# Shaping a nanobody against a bacterial 8-oxo-dGTP diphosphatase

Target sequence: MFLTTLCYIEKDDCYLMLHRVKKENDLNHDKWIGVGGKFEAEEMPEECMMREVKEETGLTLTSYRARGVITFISNEWGTEYMHLFTADQFTGEITDCDEGELVWVPKKEIKDLKLWEGDKIFLRLLDECEEYFSLKLVYEGDTLVDKKLIIAGKEQKAE

Starting nanobody (VHH): QVQLQESGGGLVQAGGSLRLSCAASGIEIRESVMAWYRQTPGKQRERIAIIPIDRRIKYVDSVKGRFTISRDDAKNTMYLQMNSLIPEDTAVYYCNLRSATFFYRFQFWGRGTQVTVSS

The two are predicted to dock like this:
Amino acid sequence: MFLTTLCYIEKDDCYLMLHRVKKENDLNHDKWIGVGGKFEAEEMPEECMMREVKEETGLTLTSYRARGVITFISNEWGTEYMHLFTADQFTGEITDCDEGELVWVPKKEIKDLKLWEGDKIFLRLLDECEEYFSLKLVYEGDTLVDKKLIIAGKEQKAE
Amino acid sequence: QVQLQESGGGLVQAGGSLRLSCAASGIEIRESVMAWYRQTPGKQRERIAIIPIDRRIKYVDSVKGRFTISRDDAKNTMYLQMNSLIPEDTAVYYCNLRSATFFYRFQFWGRGTQVTVSS
């Protein structure tokens, strides 16, 4: 199992999105995702998130929020615990990213992007829910087959 | 750099057997999802066997009961035992390795090894 982070950086009612288009061997090819990656040894989630953002975008985050945890269960990929963040203050300038193109996308246009089905769920939660959430997503291959949402210790509908 | 090298292909009579090997370097296969694919000219690559991360091995129907996928993590090598071969099994066989993390989903391919089954 793995620990990871994912951060959606905000500016002017946009998210900074990574369009995965630069690597031929990328199973995420042509998908739009946030900025993140795997923990290194002994990192806190915040340390991992800030390191990955700096590496992939050149930006240094100065204000951010932990928004939730996503538990990915896959029969092919195993279990991944992803710490989800948003960030609305940063310094620096965007640099080239080896994995794809970084684009500021208006939040209202996010629904029109080529996204993983599970990502659509927690992107909506980021816009609609102020509280820390726990979301389980169960995949068989690339198909989302089950989901469970808990907010403030209470199970909710994952829509 | 991740590299995958297949071996063990060749010419074999119908009813015969071959054992394919896929040696990996630059990555440890114990942390990876491994699969065998094959391709005939003019067709898309077909995944014929996979060892998922949960270890519940899957085969396509056309090879089930005849082919066996296995792995030796200590030798960093995956295998395909191919028994009761038929001319329809003639193809280039490819080793495939995928990253085990959902977020960093990259895949790597071997160069392929030709298997030819004569009648």
């Amino acid at each position: 199992m793995f620990l990871t982070t994912l951060c959606y950086i905000e500016k002017d009612d946009c998210y900074l999105m990574l369009h995965r288009v630069k690597k031929e061997n990328d199973l995420n090819h042509d998908k739009w995702i946030g900025v993140g990656g795997k923990f290194e040894a002994e990192e806190m989630p915040e340390e991992c998130m800030m390191r990955e953002v700096k590496e992939e975008t050149g930006l240094t985050l100065t204000s951010y929020r932990a928004r939730g945890v996503i538990t990915f269960i896959s029969n092919e990929w195993g279990t991944e615990y992803m710490h989800l963040f948003t960030a609305d203050q940063f310094t620096g300038e965007i640099t080239d990213c080896d994995e794809g193109e970084l684009v500021w996308v208006p939040k209202k246009e996010i629904k029109d992007l080529k996204l993983w089905e599970g990502d659509k769920i927690f992107l909506r939660l980021l816009d609609e829910c102020e509280e820390y959430f726990s979301l389980k997503l169960v995949y068989e291959g690339d198909t989302l087959v089950d989901k469970k949402l808990i907010i403030a210790g209470k199970e909710q509908k994952a829509e | 750099q991740v590299q995958l090298q297949e071996s063990g292909g060749g010419l074999v009579q119908a009813g015969g057997s071959l054992r394919l090997s896929c040696a990996a370097s630059g990555i440890e296969i114990r942390e990876s999802v491994m699969a065998w694919y094959r391709q005939t000219p003019g067709k898309q690559r077909e995944r014929i066997a996979i060892i998922p991360i949960d270890r519940r091995i899957k085969y396509v129907d056309s090879v089930k009961g005849r082919f066996t996928i296995s792995r030796d993590d200590a030798k960093n090598t995956m295998y395909l035992q191919m028994n009761s071969l038929i001319p329809e099994d003639t193809a280039v066989y490819y080793c495939n390795l995928r990253s085990a993390t959902f977020f960093y989903r990259f895949q790597f391919w071997g160069r392929g090894t030709q298997v030819t089954v004569s009648s």

The site on the diphosphatase combines nonpolar residues such as L6, F72 and M82 with charged ones such as R20, K38 and D119, and includes loops around L27 and W77. Numbering is sequential along each chain and follows no antibody scheme.

All structures and binding changes come from a model's assessment of each predicted interface; none is measured. Each mutant is built on and compared with the reference, the best design so far. Substitutions always belong to the nanobody.

## The middle of CDR3

What happens when T101D/F103E puts two acids into CDR3?

Predicted binding is reduced, and the starting design remains the reference. The model places neither version reliably on the target, so contacts cannot explain the drop.

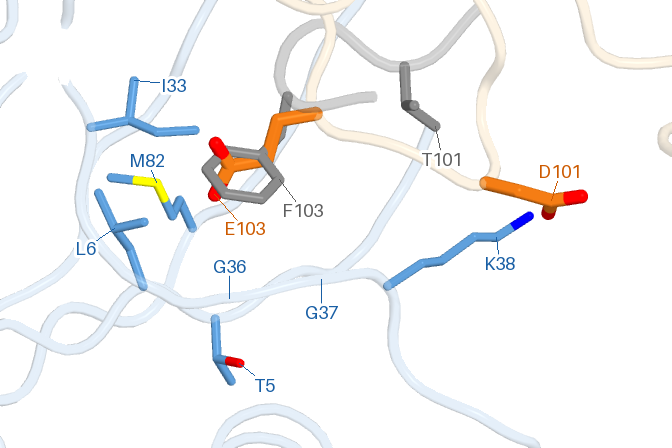
T101D/F103E near target L6, K38 and M82, with old side chains gray, new ones orange and target residues blue. Throughout, dashed lines are the polar contacts of just the one model drawn; some don't hold up in repeat predictions, and the text doesn't count them.

How does F103T/Q107E, a small polar residue plus an acid, compare?

It scores about level with the reference and is set aside. The binding arrangement is still too uncertain to interpret.

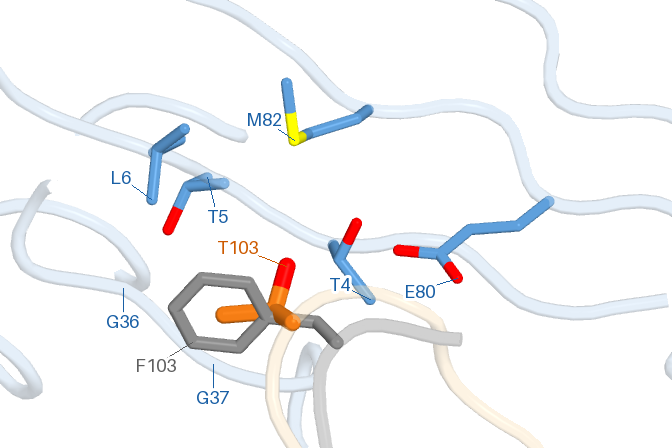
F103T beside target T4, L6 and M82.

What follows from A100G/F102Y, which removes a methyl group and adds a hydroxyl?

Predicted binding is improved, making this mutant the reference. The model now settles on an arrangement in which nanobody Y102 lies against target L6, I33, F72, M82 and W116 and hydrogen-bonds to target D119, while its backbone bonds to target N28 and E80. Nanobody G100 only grazes target F2. Tyrosine plausibly suits a nonpolar pocket containing an acid, and glycine may help the loop bend, but their effects are not separated.

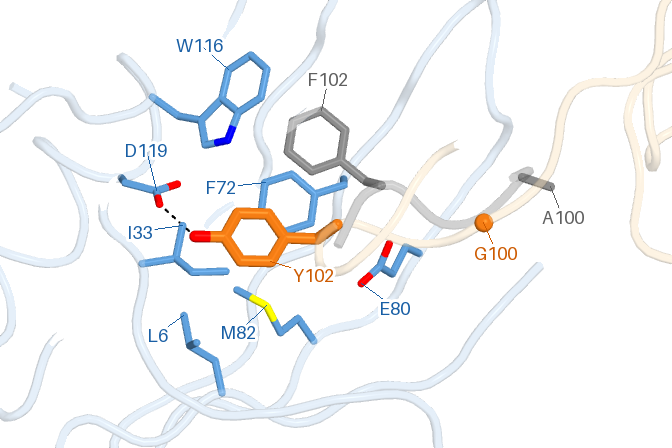
A100G/F102Y with target F72, W116 and D119.

What about replacing two neighbouring aromatics through F103L/Y104N?

By the model, the mutant is more likely to bind, and both substitutions are kept. Leucine retains the contacts with target L6, G36 and M82 and the backbone bonds to R20 and N28, giving up target T4, T5 and G37. Asparagine trades tyrosine's packing against target K23 and D26 for a hydrogen bond to R20. Elsewhere, nanobody P52 and I53 engage target E76, while salt bridges to target K38 and E76 disappear, so the gain may reflect a broader repositioning.

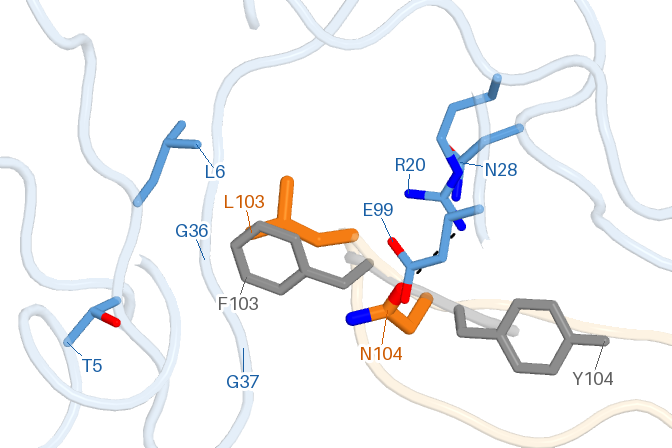
F103L/Y104N with target L6, R20 and N28.

## CDR2 and the pocket around CDR3

Does the conservative pair D54E/L103I make a difference?

It scores above the reference and replaces it. In CDR2, aspartate hardly reached target N75, whereas the longer glutamate hydrogen-bonds to the backbone of target M1. Isoleucine exchanges target M82 for I33 and preserves leucine's other contacts. Nanobody V33, I53 and R55 also gain contacts. Longer reach, different branching or both could be responsible.

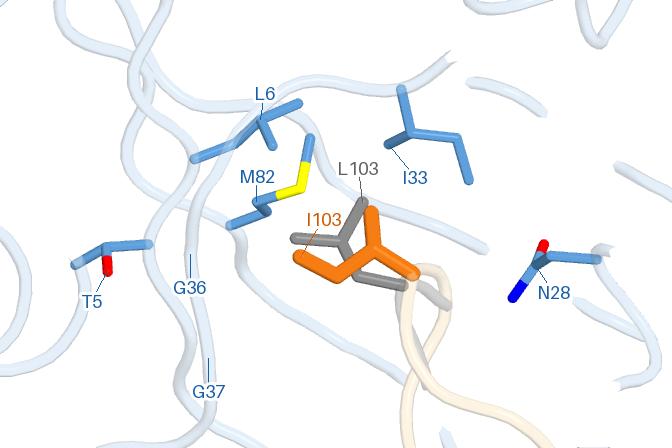
L103I among target L6, I33 and G36.

What does Y102F do on its own?

Predicted binding is essentially unchanged, and tyrosine stays. The hydrogen bonds to target D119 and Y139 vanish, but the ring still rests against target F72, W116 and Y139, and a backbone bond to target N28 appears. The hydroxyl thus seems dispensable here.

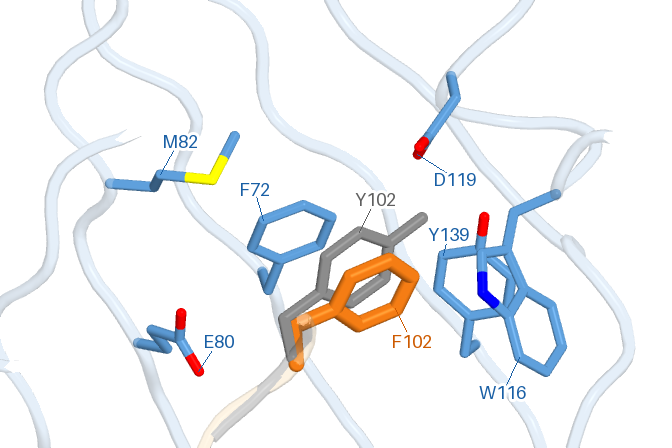
Y102F with target F72, D119 and Y139.

How does the loop respond to G100D/R105F?

Predicted binding is greatly reduced. Aspartate presses against target F2, where glycine merely brushed target W77. Phenylalanine keeps arginine's contacts with target L27 and W77 and adds W116, but nanobody P52 and I53 lose contacts with target E76. Crowding at position 100 or the shift toward negative charge may be the cost.

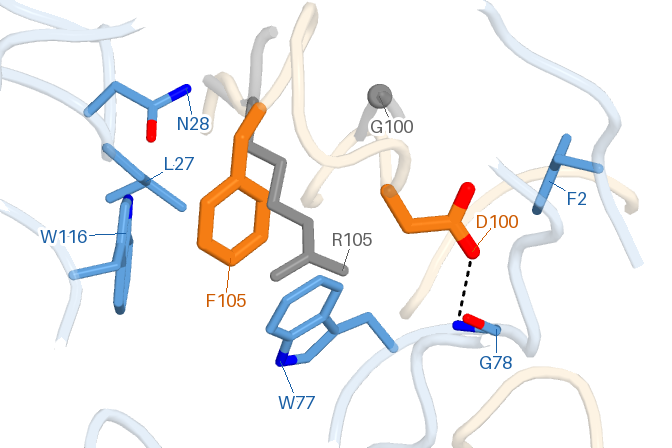
G100D/R105F near target F2, L27 and W77.

Where does P52S/F106E, spanning CDR2 and CDR3, land?

It scores below the reference. Serine touches target E76 as proline did, but glutamate keeps only target N25 from the ring's contacts with K23, N25 and D26. Hydrogen bonds to target S74 and Y139 also go. Lost packing and a looser CDR2 are both plausible causes.

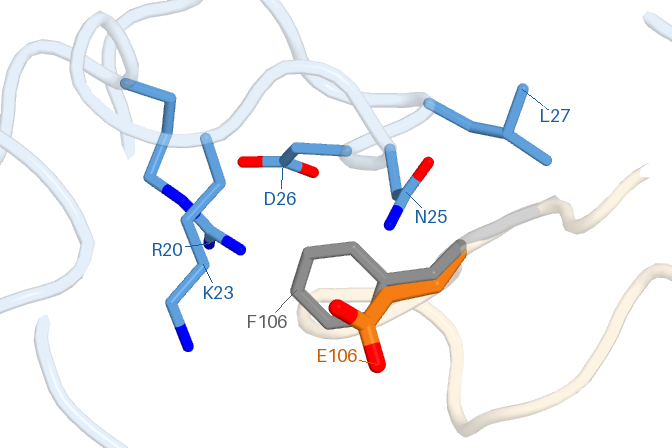
F106E beside target K23, N25 and D26.

What is the effect of the new rings in Y102W/R105H?

The model finds this mutant less likely to bind. Tryptophan keeps the bond to target D119 and adds packing with M82, but no longer bonds to target Y139. Histidine preserves arginine's contacts and adds target N28, while nanobody R55 loses its bond to target S74. These mixed changes offer no clear explanation.

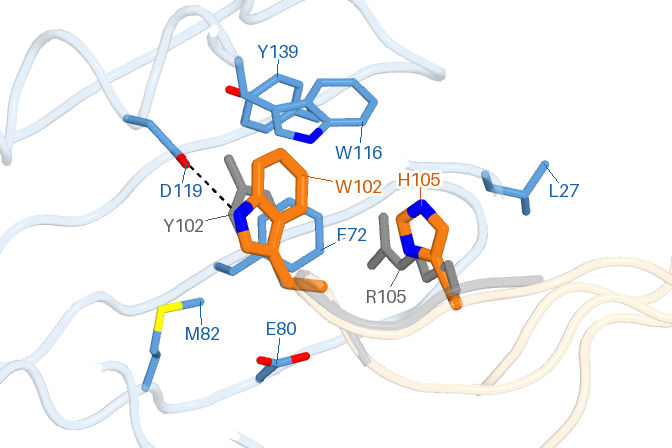
Y102W/R105H with target L27, W116 and D119.

What happens when a serine joins an earlier substitution in G100S/Y102F?

The mutant falls far below the reference. Phenylalanine again gives up the bonds to target D119 and Y139, but that change alone was neutral, which points to G100S. Serine contacts target F2, and nanobody I50, I53 and T101 each lose packing. The loop may need glycine's small size or backbone freedom.

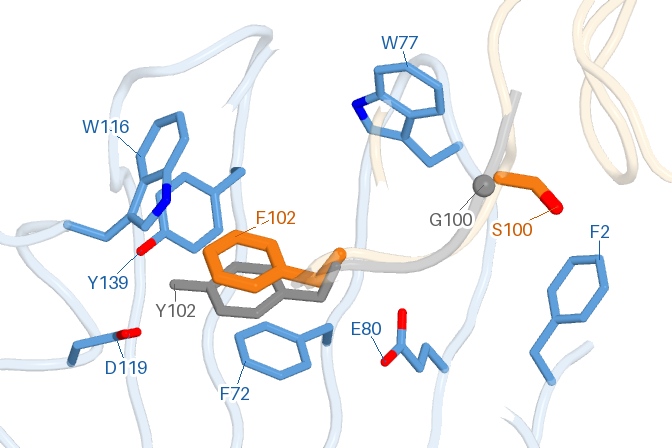
G100S/Y102F with target F2, W77 and D119.

How do two added aromatics, E54Y/N104F, fare?

Predicted binding drops sharply. Tyrosine maintains the bond to the backbone of target M1. Phenylalanine replaces asparagine's hydrogen bond to target R20 with packing against target R20, G37, E56 and E99, and CDR2 loses packing elsewhere. A nonpolar ring may be ill suited to such charged surroundings, although E54Y could contribute.

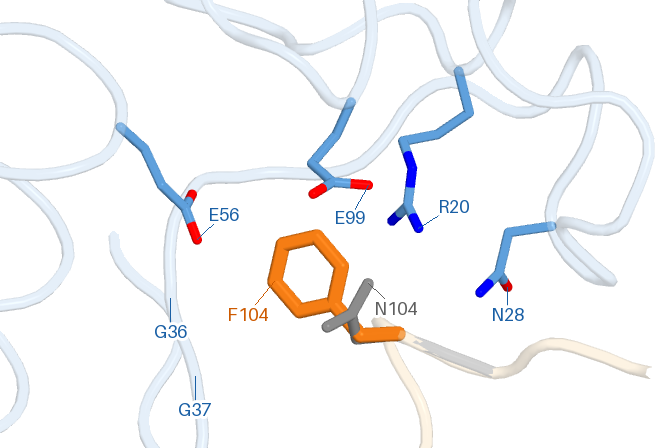
N104F among target R20, E56 and E99.

## The target loops around L27 and W77

What does Q107E do without an accompanying substitution?

Predicted binding is improved, and this becomes the reference. Glutamate makes the same backbone bonds to target N25 and the same contact with target L27 as glutamine, so local contacts do not explain the gain. Longer-range attraction to target lysines such as K23 is one possibility.

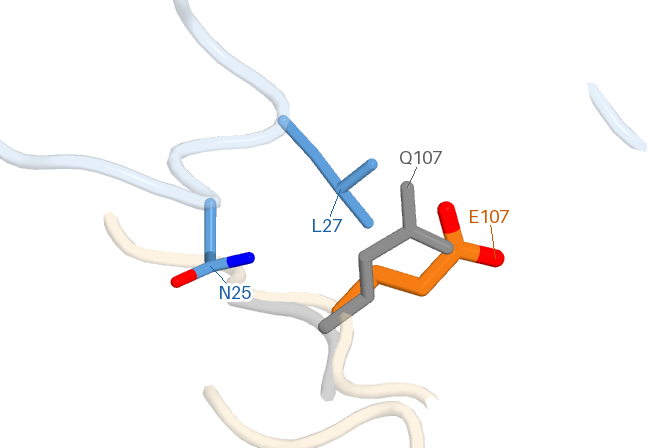
Q107E beside target N25 and L27.

What comes of I50M/R105E, which includes a charge reversal?

By the model, binding becomes much less likely. Methionine contacts target E76 as isoleucine did. Glutamate holds on to target L27 but loses W77, as does nanobody R98. The missing packing, or an acid close to an already acidic target surface, may account for the result.

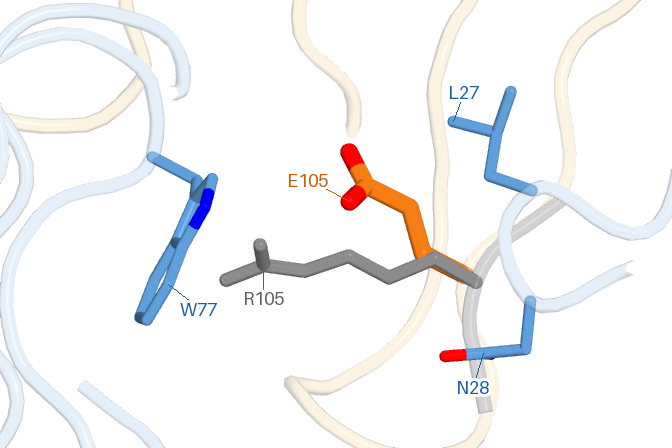
R105E with target L27, N28 and W77.

Does exchanging a ring for a branched chain in F106L matter?

The mutant scores about the same as the reference, which is retained. Leucine loses target N25 but still covers K23 and D26, suggesting that a smaller nonpolar side chain can serve here.

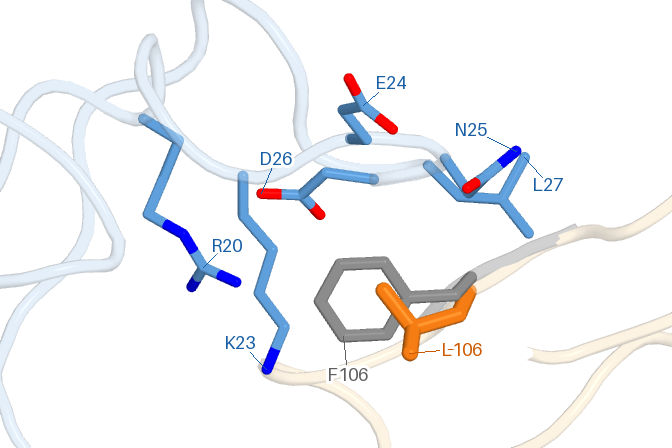
F106L beside target K23, N25 and D26.

How does V33I/T101V, adding nonpolar character to CDR1 and CDR3, compare?

It scores above the reference, and both substitutions carry forward. Nanobody I33 keeps valine's contact with target W77 and also reaches E76. Nanobody V101 meets target F2, T4 and K38 just as threonine did, while nanobody R55 gains contacts with target S74 and G78. Snugger nonpolar packing at either position could explain the gain.

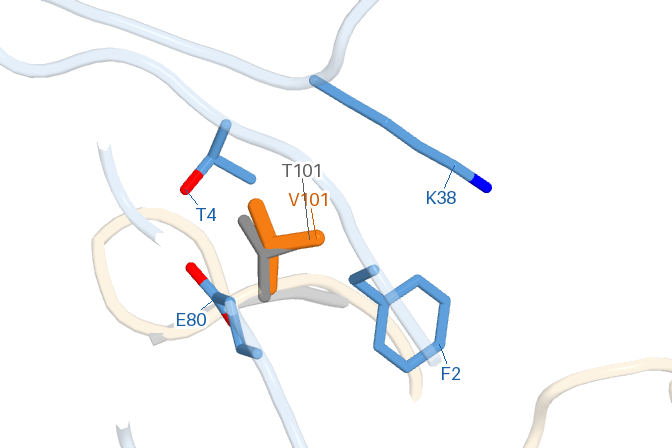
T101V with target F2, T4 and K38.

What results from I53L/R105Y?

Predicted binding is strongly reduced. Leucine preserves the contacts with target F2, E76 and W77, and tyrosine keeps target L27 and W77 while adding a hydrogen bond to E76. However, nanobody R55 loses target S74 and G78, and nanobody R98 loses target W77. Those indirect losses, or the missing positive charge, may outweigh the new bond.

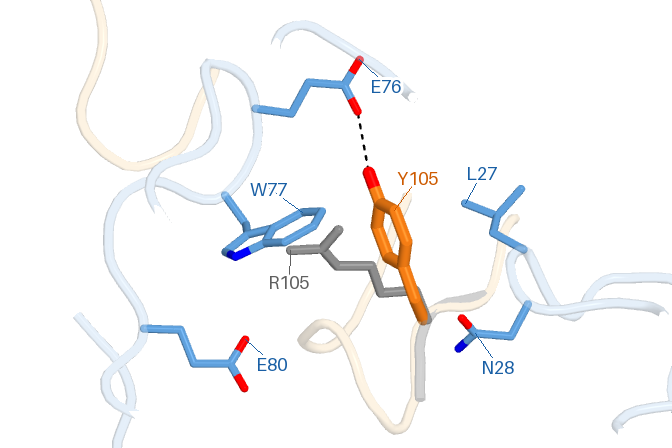
R105Y near target L27, E76 and W77.

What if I50V/G100Y shrinks one residue and enlarges another?

The mutant scores far below the reference. Valine loses isoleucine's marginal contact with target E76. Tyrosine, unlike glycine, lies firmly against target L27 and W77, apparently displacing nanobody R98 from both, and nanobody N104 loses a bond to target E99. This fits a need for glycine, though I50V is not tested separately.

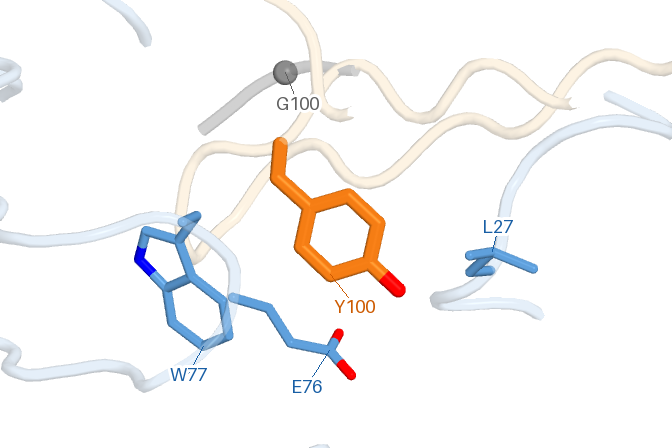
G100Y with target L27, E76 and W77.

## The whole interface

The best design is the V33I/T101V mutant, which carries V33I/D54E/A100G/T101V/F102Y/F103I/Y104N/Q107E relative to the start. Its predicted binding is far better than the starting design's, and its interface is modelled with confidence.

Final sequence: QVQLQESGGGLVQAGGSLRLSCAASGIEIRESIMAWYRQTPGKQRERIAIIPIERRIKYVDSVKGRFTISRDDAKNTMYLQMNSLIPEDTAVYYCNLRSGVYINRFEFWGRGTQVTVSS

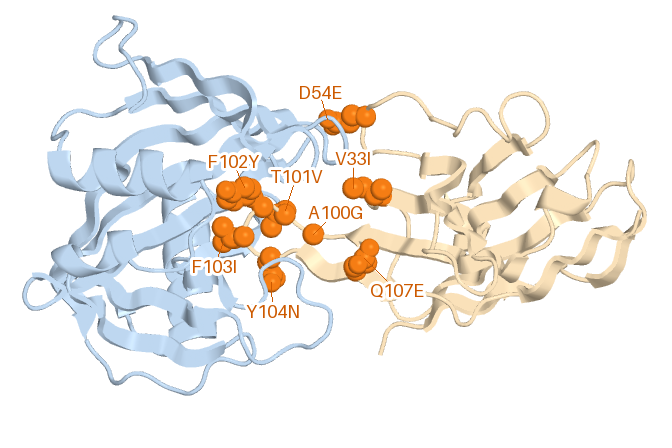
The final complex, with the target pale blue, the nanobody pale orange and side chains that differ from the start as orange spheres.

The predictions favor an interface carried by nanobody CDR3. Glycine at 100 leads into valine at 101, against target F2, T4 and K38. Tyrosine or phenylalanine at 102 meets target F72, W116 and Y139, and a branched nonpolar residue at 103 fits against target L6 and I33. A small polar residue at 104 bonds to target R20 and E99. Arginine at 105, phenylalanine or leucine at 106 and glutamate at 107 then follow the target's K23 to L27 loop, held partly by backbone hydrogen bonds.

Around target E76 and W77, the favored design offers nonpolar packing from nanobody I33, P52 and I53 and salt bridges from nanobody R47 and R98. Nanobody E54 reaches target M1, and nanobody E31 pairs with target K38.

The predictions argue against any side chain at 100, a large nonpolar ring at 104, replacement of arginine at 105, and acids at 101, 103 or 106. Most of these preferences come from paired substitutions and remain inferences, with glycine at 100 the best supported. Added contacts alone do not guarantee better predicted binding, particularly when neighbouring residues lose theirs.